An antibody Fv against a putative pterin-4-alpha-carbinolamine dehydratase

The surface covered by this antibody was a largely helical face of a putative pterin-4-alpha-carbinolamine dehydratase from Gammaproteobacteria, with hydrophobic side chains lying among acidic ones. All structures and binding effects described here were predicted by computation, and none was measured.

Target sequence: MMKLSEMTCEACQADAPQLTDEQLAEGLAQLSDWRCETIDDVQQLHRSFSFDDFAYAFIFVAQVAEIAMEHDHHPRILLEYGKVEVHWWTHKIKGLHQNDLVMAAKTDQLLDANE

Starting antibody: VH: EVQLVESGGGLVQPGGSLRLSCAASGFELKYFAIHWVRQAPGKGLEWVAVVRTRRSKTNYADSVKGRFTISADTSKNTAYLQMNSLRAEDTAVYYCSREQLLFLWGGDYWGQGTLVTVSS VL: DIQMTQSPSSLSASVGDRVTITCRASQDIYKYLAWYQQKPGKAPKLLIYSASNLQSGVPSRFSGSRSGTDFTLTISSLQPEDFATYYCQQLYYSSPYRTFGQGTKVEIK

Folding the sequences together gives this model.
């Protein structure tokens, strides 16, 4: 089983199939603090991150934005005092693609590398 | 003006200890990572250690692991490198540099270095 | 461990020459590579960050590029003040290390 964090994002066609329940479950086994939620009829990967203050939370947001731009796959980010929520999904297919699992894993690596 | 100033270098015998300081000014240490990088005479740059002041996360090169300890005191805006069990191959100029965490840009400011000589 | 293989170890060039220096990473590090210039007795100076972005105050004759795991520093027209040693450094966000290449000394021909 290949590590999600070592994979790369790939181009996604608008007609690409969403992840099956089995593919999602297998991916989530590597993503212990991420949850799958449906928001506005779109399945999303979601994780909340806690920080000591607003400045540290903002630094994390900047790091997430950096890897999103590098890999050309972008999340929803909510920033509050001491808290960041990150949501991954693939807009083109309105649901979850392997890219979303990969980016969630890379997001977790930011936390490990900078903590 | 951003500055880093190393101090504490000198002559020490093998097996001895030294503590280096990296005094920072013009920025708050707590929002950056501080690295130590060394350069043996006539040789290239060797990364030694990092401290990320959030939660004091540290990492070390294999060549110094277990012998060197990096730390930071944000109240004094200063990072430190405690070097124990020194060996001849630790002889080098030791630089501190800051890494800007926001965009992972590398060492944008460096001190001028402090010489450590390990010799009998 | 991410290994950075820098080449050549030294080169001789004349003022006005185009100079290229390469680094190869042992694994994909994406754009997370910096280039430094170091003159004798001085601290390293950051030239290029994120593989291709010019640090403030660095002359436009310096440029960086990436092709996969191969990175290139180019000096388009070498000037007298460019005779120095150049280092690449990987800053891959998942790596706990900040590995340098071995360096390239650029000398007067």
């Amino acid at each position: 089983m290949m590590k999600l964090s070592e994979m790369t994002c790939e181009a996604c066609q608008a007609d690409a199939p969403q992840l099956t329940d089995e593919q999602l479950a297998e991916g989530l086994a590597q993503l212990s603090d991420w949850r799958c939620e449906t928001i506005d009829d779109v399945q999303q990967l979601h994780r909340s991150f806690s920080f000591d203050d607003f400045a540290y939370a903002f630094i994390f947001v900047a790091q997430v934005a950096e890897i999103a731009m590098e890999h050309d796959h972008h999340p929803r980010i909510l920033l509050e005092y001491g808290k960041v929520e990150v949501h991954w999904w693939t807009h083109k297919i309105k649901g979850l693609h392997q890219n979303d699992l990969v980016m969630a894993a890379k997001t977790d690596q930011l936390l490990d590398a900078n903590e | 003006e951003v500055q880093l100033v190393e101090s504490g270098g000198g002559l020490v015998q093998p097996g001895g200890s030294l503590r280096l300081s990296c005094a920072a000014s013009g920025f708050e240490l707590k929002y950056f990572a501080i690295h130590w990088v060394r350069q043996a005479p006539g040789k290239g740059l060797e990364w030694v250690a990092v401290v990320r002041t959030r939660r004091s996360k540290t990492n070390y090169a294999d060549s110094v692991k277990g012998r060197f300890t990096i730390s930071a005191d944000t109240s004094k805006n200063t990072a430190y490198l405690q070097m124990n069990s020194l060996r001849a191959e630790d002889t080098a100029v030791y630089y501190c540099s800051r890494e800007q965490l926001l965009f992972l840009w590398g060492g944008d400011y460096w001190g001028q270095g402090t010489l450590v000589t390990v010799s009998s | 461990d991410i290994q950075m293989t820098q080449s050549p170890s030294s080169l001789s060039a004349s003022v006005g020459d185009r100079v290229t220096i390469t680094c190869r990473a042992s694994q994909d590090i994406y754009k997370y590579l910096a280039w430094y210039q170091q003159k004798p007795g001085k601290a390293p100076k950051l030239l290029i960050y994120s593989a291709s972005n010019l640090q403030s105050g660095v002359p436009s004759r310096f440029s960086g590029s990436r092709s996969g795991t191969d990175f290139t520093l180019t000096i388009s027209s070498l000037q007298p003040e460019d005779f120095a040693t150049y280092y690449c450094q990987q800053l891959y966000y998942s790596s706990p290390y900040r590995t340098f290449g071995q360096g390239t000394k650029v000398e007067i021909k």

Residues were numbered sequentially along each chain. At the outset, the heavy chain lay over target F51 through Q63 and reached the C-terminal tail, while the light chain covered target E66 through H71 and the helix bearing K106, Q109 and L110. Each mutant was compared with the parent sequence, the best design up to that point.

The first mutant combined heavy-chain R52S with light-chain Y92A/Y93L. R52 had hydrogen-bonded to the backbone of target A113, Y92 had grazed target K106, and Y93 had lain against target I67 and L110 while hydrogen-bonding to H71. Predicted binding was reduced, and no reliable pose emerged. Leucine cannot supply tyrosine's hydrogen bond, which may have contributed.

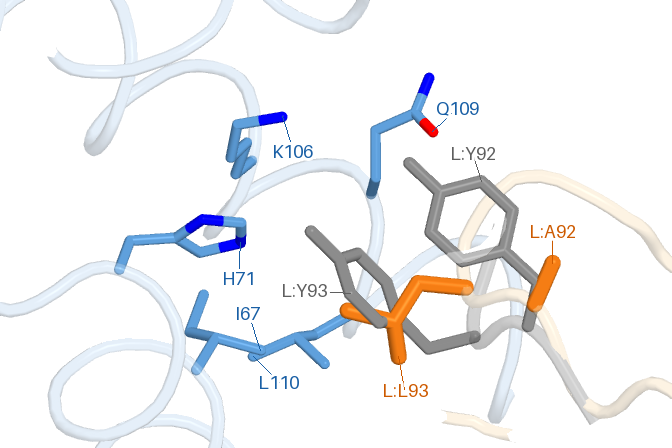
Light-chain Y93L/Y92A overlaid on the parent pose near target I67, H71, K106 and L110, with old side chains gray, new ones orange and target residues blue. In every panel, a dashed line is a polar contact in that particular model; the text follows the consensus of the predictions, so the two can differ.

Heavy-chain R54N/K57R came with light-chain S94H. R54 had rested on target F51 and Y56, K57 on target E115, and S94 had hydrogen-bonded to target Q109. The modelled interaction became much weaker, with no dependable geometry. Asparagine was perhaps too short to cover the aromatic pair.

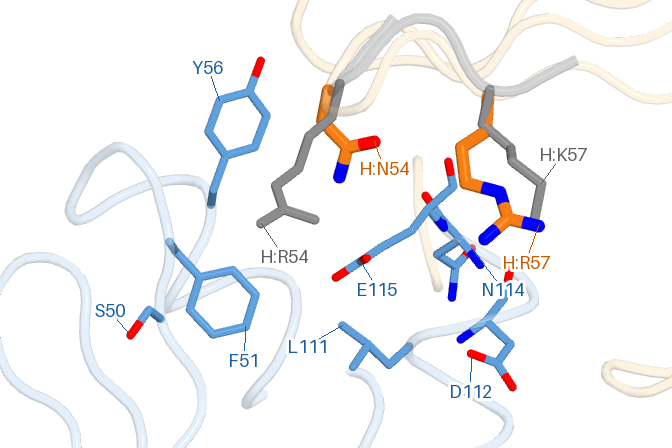
Heavy-chain R54N/K57R overlaid on the parent pose near target F51, Y56 and E115.

Heavy-chain R54G was paired with light-chain K31S/Y93K. Besides R54 and Y93, this altered a CDR-L1 lysine that had formed a salt bridge with target E66. The set was predicted to impair binding severely, and its placement was uncertain. Removing the salt bridge or putting a charge against hydrophobic target I67 and L110 could each have been costly.

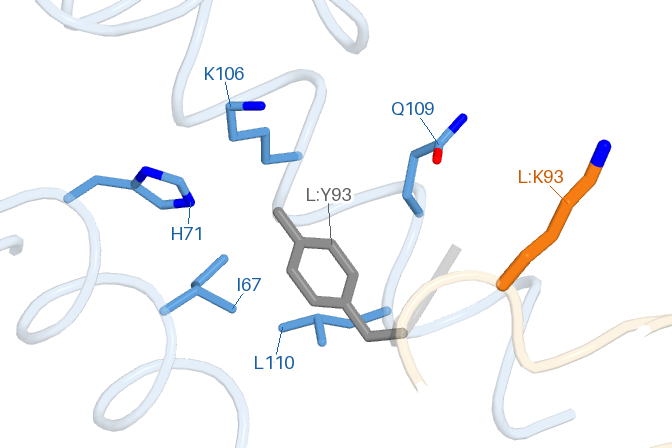
Light-chain Y93K overlaid on the parent pose near target I67, H71 and L110.

Heavy-chain R54K and light-chain Y32D/Y93R revisited two of those sites and added Y32, whose ring had lain against target E66 and E70. This mutant was expected to be a far weaker binder and could not be positioned reliably. An aspartate beside those glutamates would probably be repelled.

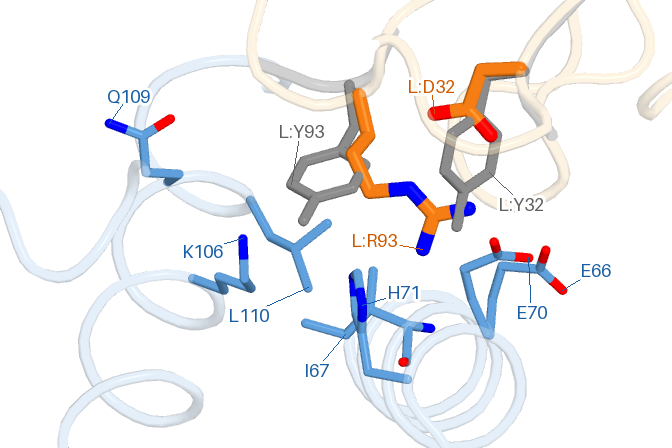
Light-chain Y93R/Y32D overlaid on the parent pose near target E66, I67, E70 and H71.

Heavy-chain L102F/F103Y accompanied light-chain Y30L. In CDR-H3, L102 had contacted target F58 and I59, and F103 had skimmed target E66. Y30 had touched target T8, E70 and H71 and hydrogen-bonded to K106. The combination was computed to be highly unfavorable. No trustworthy pose resulted, leaving crowding in CDR-H3 and loss of the Y30 ring as possible causes.

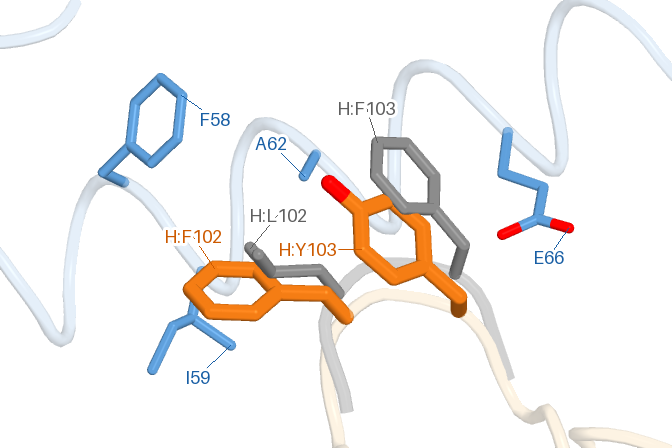
Heavy-chain L102F/F103Y near target F58, I59, A62 and E66.

Heavy-chain K30Q/K57S and light-chain Y92K changed, respectively, a residue with a backbone hydrogen bond to target Y56, the lysine on target E115, and the tyrosine near target K106. Predicted binding fell sharply, and the pose was unresolved. The heavy chain may have missed its positive charges on this acidic surface, or the new lysine may have been repelled by target K106.

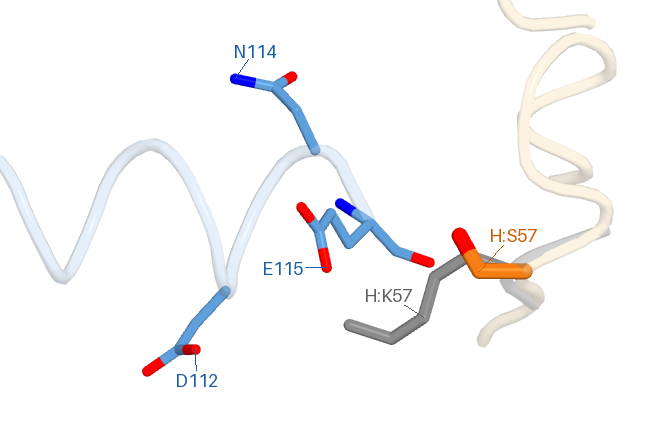
Heavy-chain K57S overlaid on the parent pose near target D112, N114 and E115.

Heavy-chain L101D/L102R/F103M rewrote the middle of CDR-H3, where L101 had made a backbone hydrogen bond to target Q63 and L102 had covered target F58 and I59. The substitutions were predicted to impair binding greatly, with no credible arrangement of the complex. Charged side chains probably suited this hydrophobic stretch poorly.

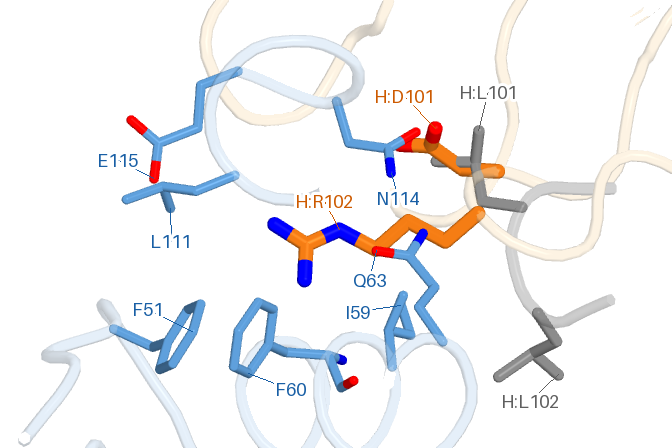
Heavy-chain L102R/L101D overlaid on the parent pose near target I59, F60 and Q63.

Heavy-chain E28D/R54K was combined with light-chain S94A. E28 had made no lasting contact, R54 had rested on target F51 and Y56, and S94 had bonded to target Q109. Predicted binding was essentially unchanged, and the starting antibody remained the parent sequence. K54 exchanged target F51 for a salt bridge with D52, while A94 touched target Q109 without a hydrogen bond. That bond seemed dispensable, and the earlier mutant containing R54K had probably suffered from its light-chain substitutions.

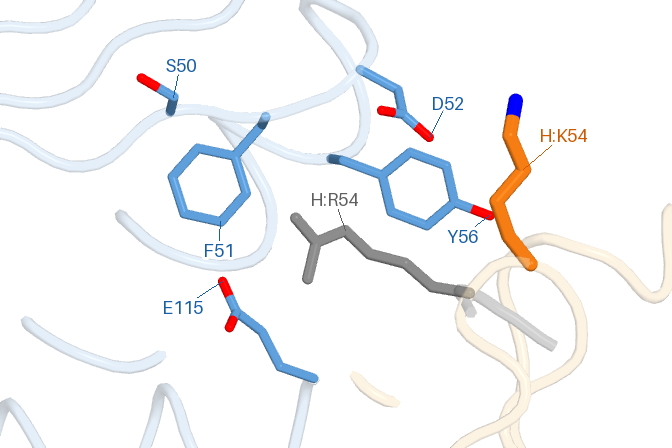
Heavy-chain R54K near target F51, D52 and Y56.

Heavy-chain R52K/R54Y/L104F replaced the arginine on target A113 and N114, the arginine on target F51 and Y56, and a CDR-H3 leucine with no stable contact. The modelled interaction grew stronger, and this mutant became the parent sequence. K52 let go of the tail, but Y54 lay against target F51, D52 and Y56 and hydrogen-bonded to the D52 backbone. F104 reached target Q63, E66 and L110. The added rings plausibly filled the interface better, although their contributions were not separated.

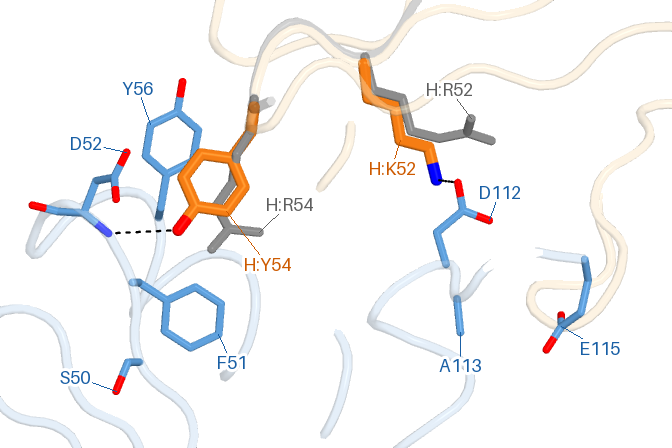
Heavy-chain R54Y/R52K near target F51, D52, Y56 and A113.

Heavy-chain L101I was joined by light-chain Y30R/Y32F. In the new parent sequence, L101 had touched target I59 and Q63, while Y30 and Y32 had flanked target E70 and hydrogen-bonded to target T8 and E66, respectively. The result was computed to be unfavorable. I101 kept the leucine's contacts and R30 gained a salt bridge with target E70, but the bonds to T8 and E66 disappeared. The new ion pair apparently did not make up for the tyrosines.

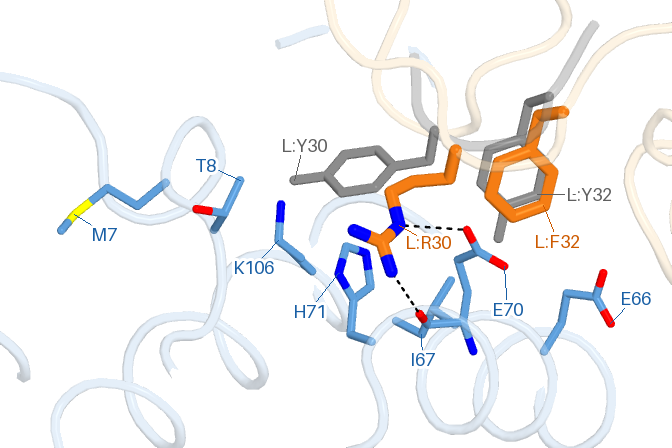
Light-chain Y30R/Y32F near target T8, E66, E70 and H71.

Heavy-chain A33G/N59H and light-chain A51T involved peripheral residues: neither alanine had held a contact, and N59 had only brushed target E115. Predicted binding improved, and all three substitutions were carried forward. H59 settled against target D112 and heavy-chain Y31 gained a hydrogen bond to target D53, while heavy-chain Y54 lost its contact with target D52. G33 and T51 stayed clear of the target, and these mixed changes did not readily explain the gain.

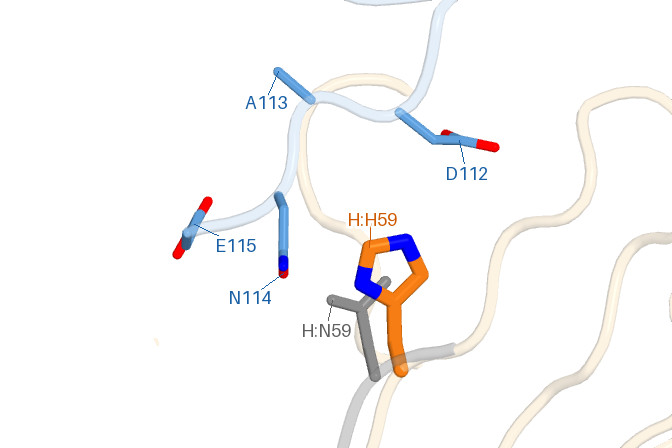
Heavy-chain N59H near target D112 and E115.

Heavy-chain Y31F/T53F came with light-chain K31E. Y31 had bonded to target D53 and covered A55, Y56 and I59, T53 had lightly touched target Y56, and K31 had paired with target E66. This mutant was expected to be a weaker binder. F31 kept the packing without the hydrogen bond, F53 found no partner, and E31 sat close to target E70. Trading a salt bridge for like-charge repulsion was a likely cause.

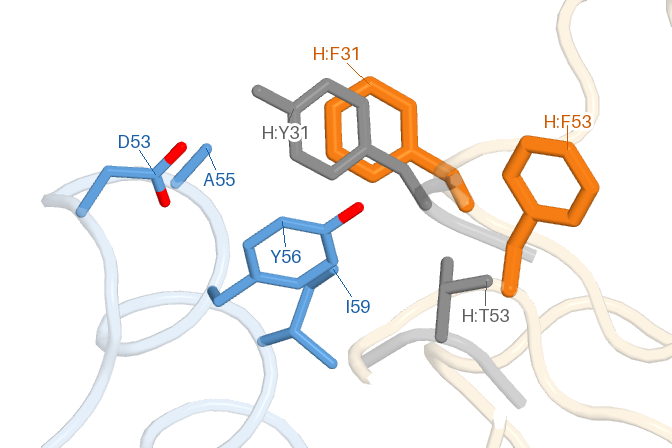
Heavy-chain Y31F/T53F near target D53, A55, Y56 and I59.

Heavy-chain Y31F/T53S altered the same residues around target Y56 and left the light chain alone. The pair was predicted to improve binding and entered the parent sequence. F31 retained only target A55, and S53 still grazed target Y56. Elsewhere, heavy-chain L101 regained target I59 and light-chain Y30 bonded to target K106, so the benefit may have been indirect. The comparison pointed to T53F or K31E as the preceding mutant's liability.

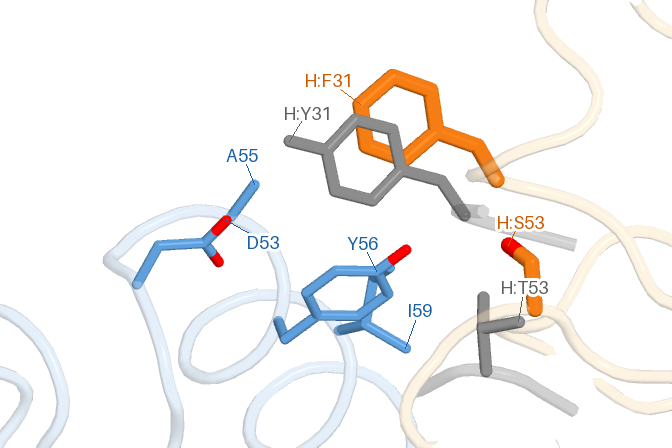
Heavy-chain Y31F/T53S near target D53, A55, Y56 and I59.

Heavy-chain Y54F/K57E was combined with light-chain Y30V. Y54 had again been bonded to the target D52 backbone, K57 had touched target N114, and Y30 had engaged target E70, H71 and K106. Predicted binding was greatly reduced, and no pose could be trusted. Both tyrosine hydroxyls were gone and a glutamate had been put near the acidic tail, any of which might have mattered.

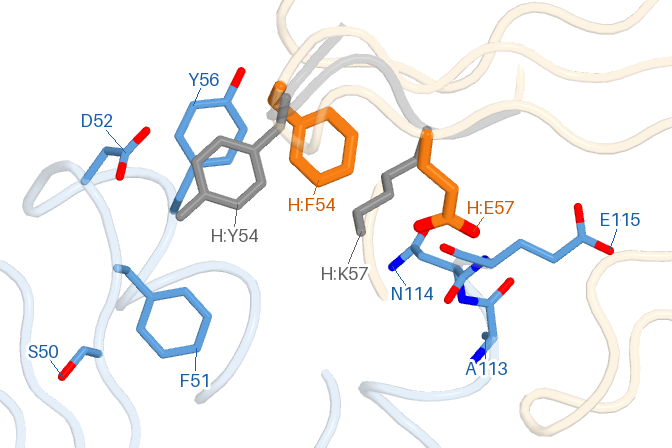
Heavy-chain Y54F/K57E overlaid on the parent pose near target F51, D52, N114 and E115.

Heavy-chain K30A/F103Y accompanied light-chain D28E. K30 had by then formed a salt bridge with target D53 alongside its contacts with Y56, F103 had rested on target A62 and E66, and D28 had skirted target T8. The modelled interaction weakened. A30 lost the salt bridge and barely reached target Y56, Y103 kept only a faint contact with target E66, and E28 held none. Either heavy-chain loss could have accounted for the decline.

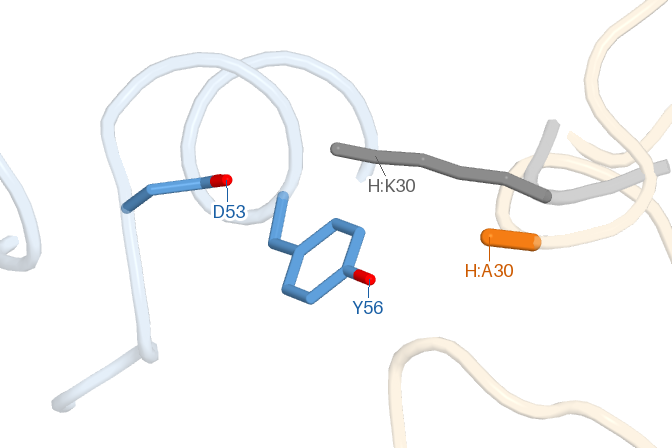
Heavy-chain K30A near target D53 and Y56.

Light-chain D28N/Y30H changed the aspartate near target T8 and the tyrosine on target E70, H71 and K106. It was computed to be unfavorable. N28 remained marginal, and H30 kept target E70 and H71 but made no hydrogen bond to K106. Histidine may have lacked tyrosine's reach, though the lost charge at position 28 could also have contributed.

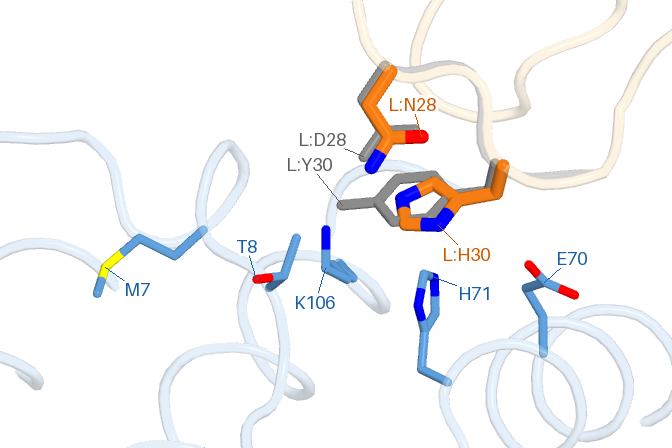
Light-chain Y30H/D28N near target T8, E70, H71 and K106.

Heavy-chain F31Y/K52R/H59N restored three starting residues. F31 had touched target A55, while K52 and H59 had only brushed the target's tail. The mutant was expected to be a much weaker binder. Y31 recovered target Y56 and I59, N59 met target N114, and R52 held no contact. However, heavy-chain K30 and L101 lost their backbone hydrogen bonds to target Y56 and Q63, suggesting that the reversions shifted how the heavy chain sat.

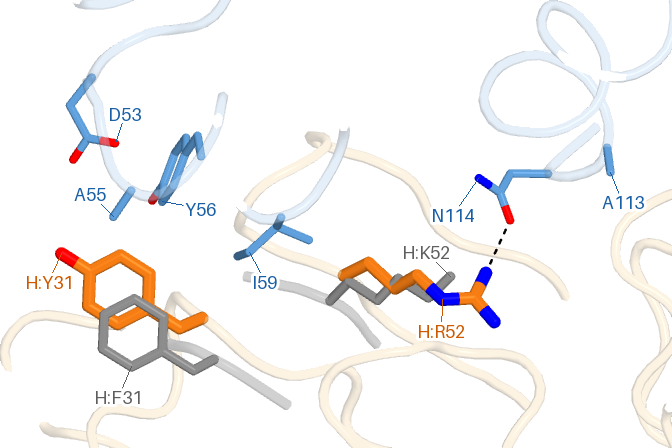
Heavy-chain F31Y/K52R near target A55, Y56, I59, A113 and N114.

The best design therefore carried heavy-chain Y31F/A33G/R52K/T53S/R54Y/N59H/L104F and light-chain A51T. It had a confidently modelled interface and was predicted to bind far better than the starting antibody.

Final antibody: VH: EVQLVESGGGLVQPGGSLRLSCAASGFELKFFGIHWVRQAPGKGLEWVAVVKSYRSKTHYADSVKGRFTISADTSKNTAYLQMNSLRAEDTAVYYCSREQLLFFWGGDYWGQGTLVTVSS VL: DIQMTQSPSSLSASVGDRVTITCRASQDIYKYLAWYQQKPGKAPKLLIYSTSNLQSGVPSRFSGSRSGTDFTLTISSLQPEDFATYYCQQLYYSSPYRTFGQGTKVEIK

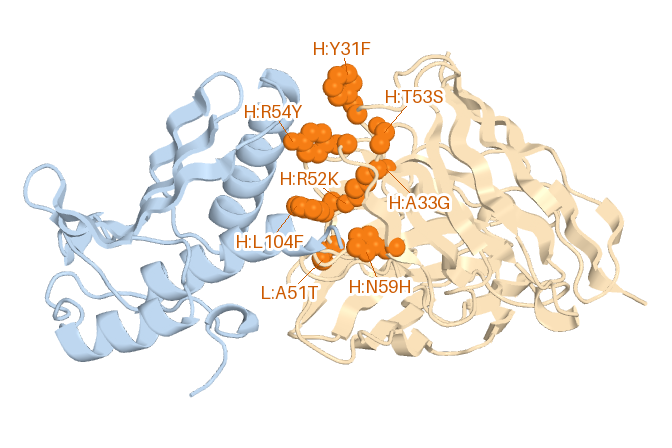
The final complex, with the target pale blue, the antibody pale orange and side chains that differ from the start shown as orange spheres.

Because substitutions came in groups, preferences at single positions remained inferences. The predictions favored hydrophobic and aromatic cover for the target's central helix: heavy-chain L101, L102, F103 and F104 over target I59, A62, Q63 and E66, with F104 extending to L110. They favored tyrosines where packing and hydrogen bonding coincided, namely heavy-chain Y54 at target F51, D52 and Y56, light-chain Y30 at target E70, H71 and K106, light-chain Y32 at target E66, and light-chain Y93 at target I67, H71 and L110. Basic side chains complemented the acids, with heavy-chain K30 and R55 at target D53 and D52, and light-chain K31 and framework R66 at target E66 and E70. Small residues at heavy-chain 33 and 53 accompanied predicted gains. The predictions disfavored mutants that placed acids near target E66, E70 or the tail, introduced charges into the hydrophobic middle of CDR-H3, or replaced light-chain Y30, Y32 or Y93.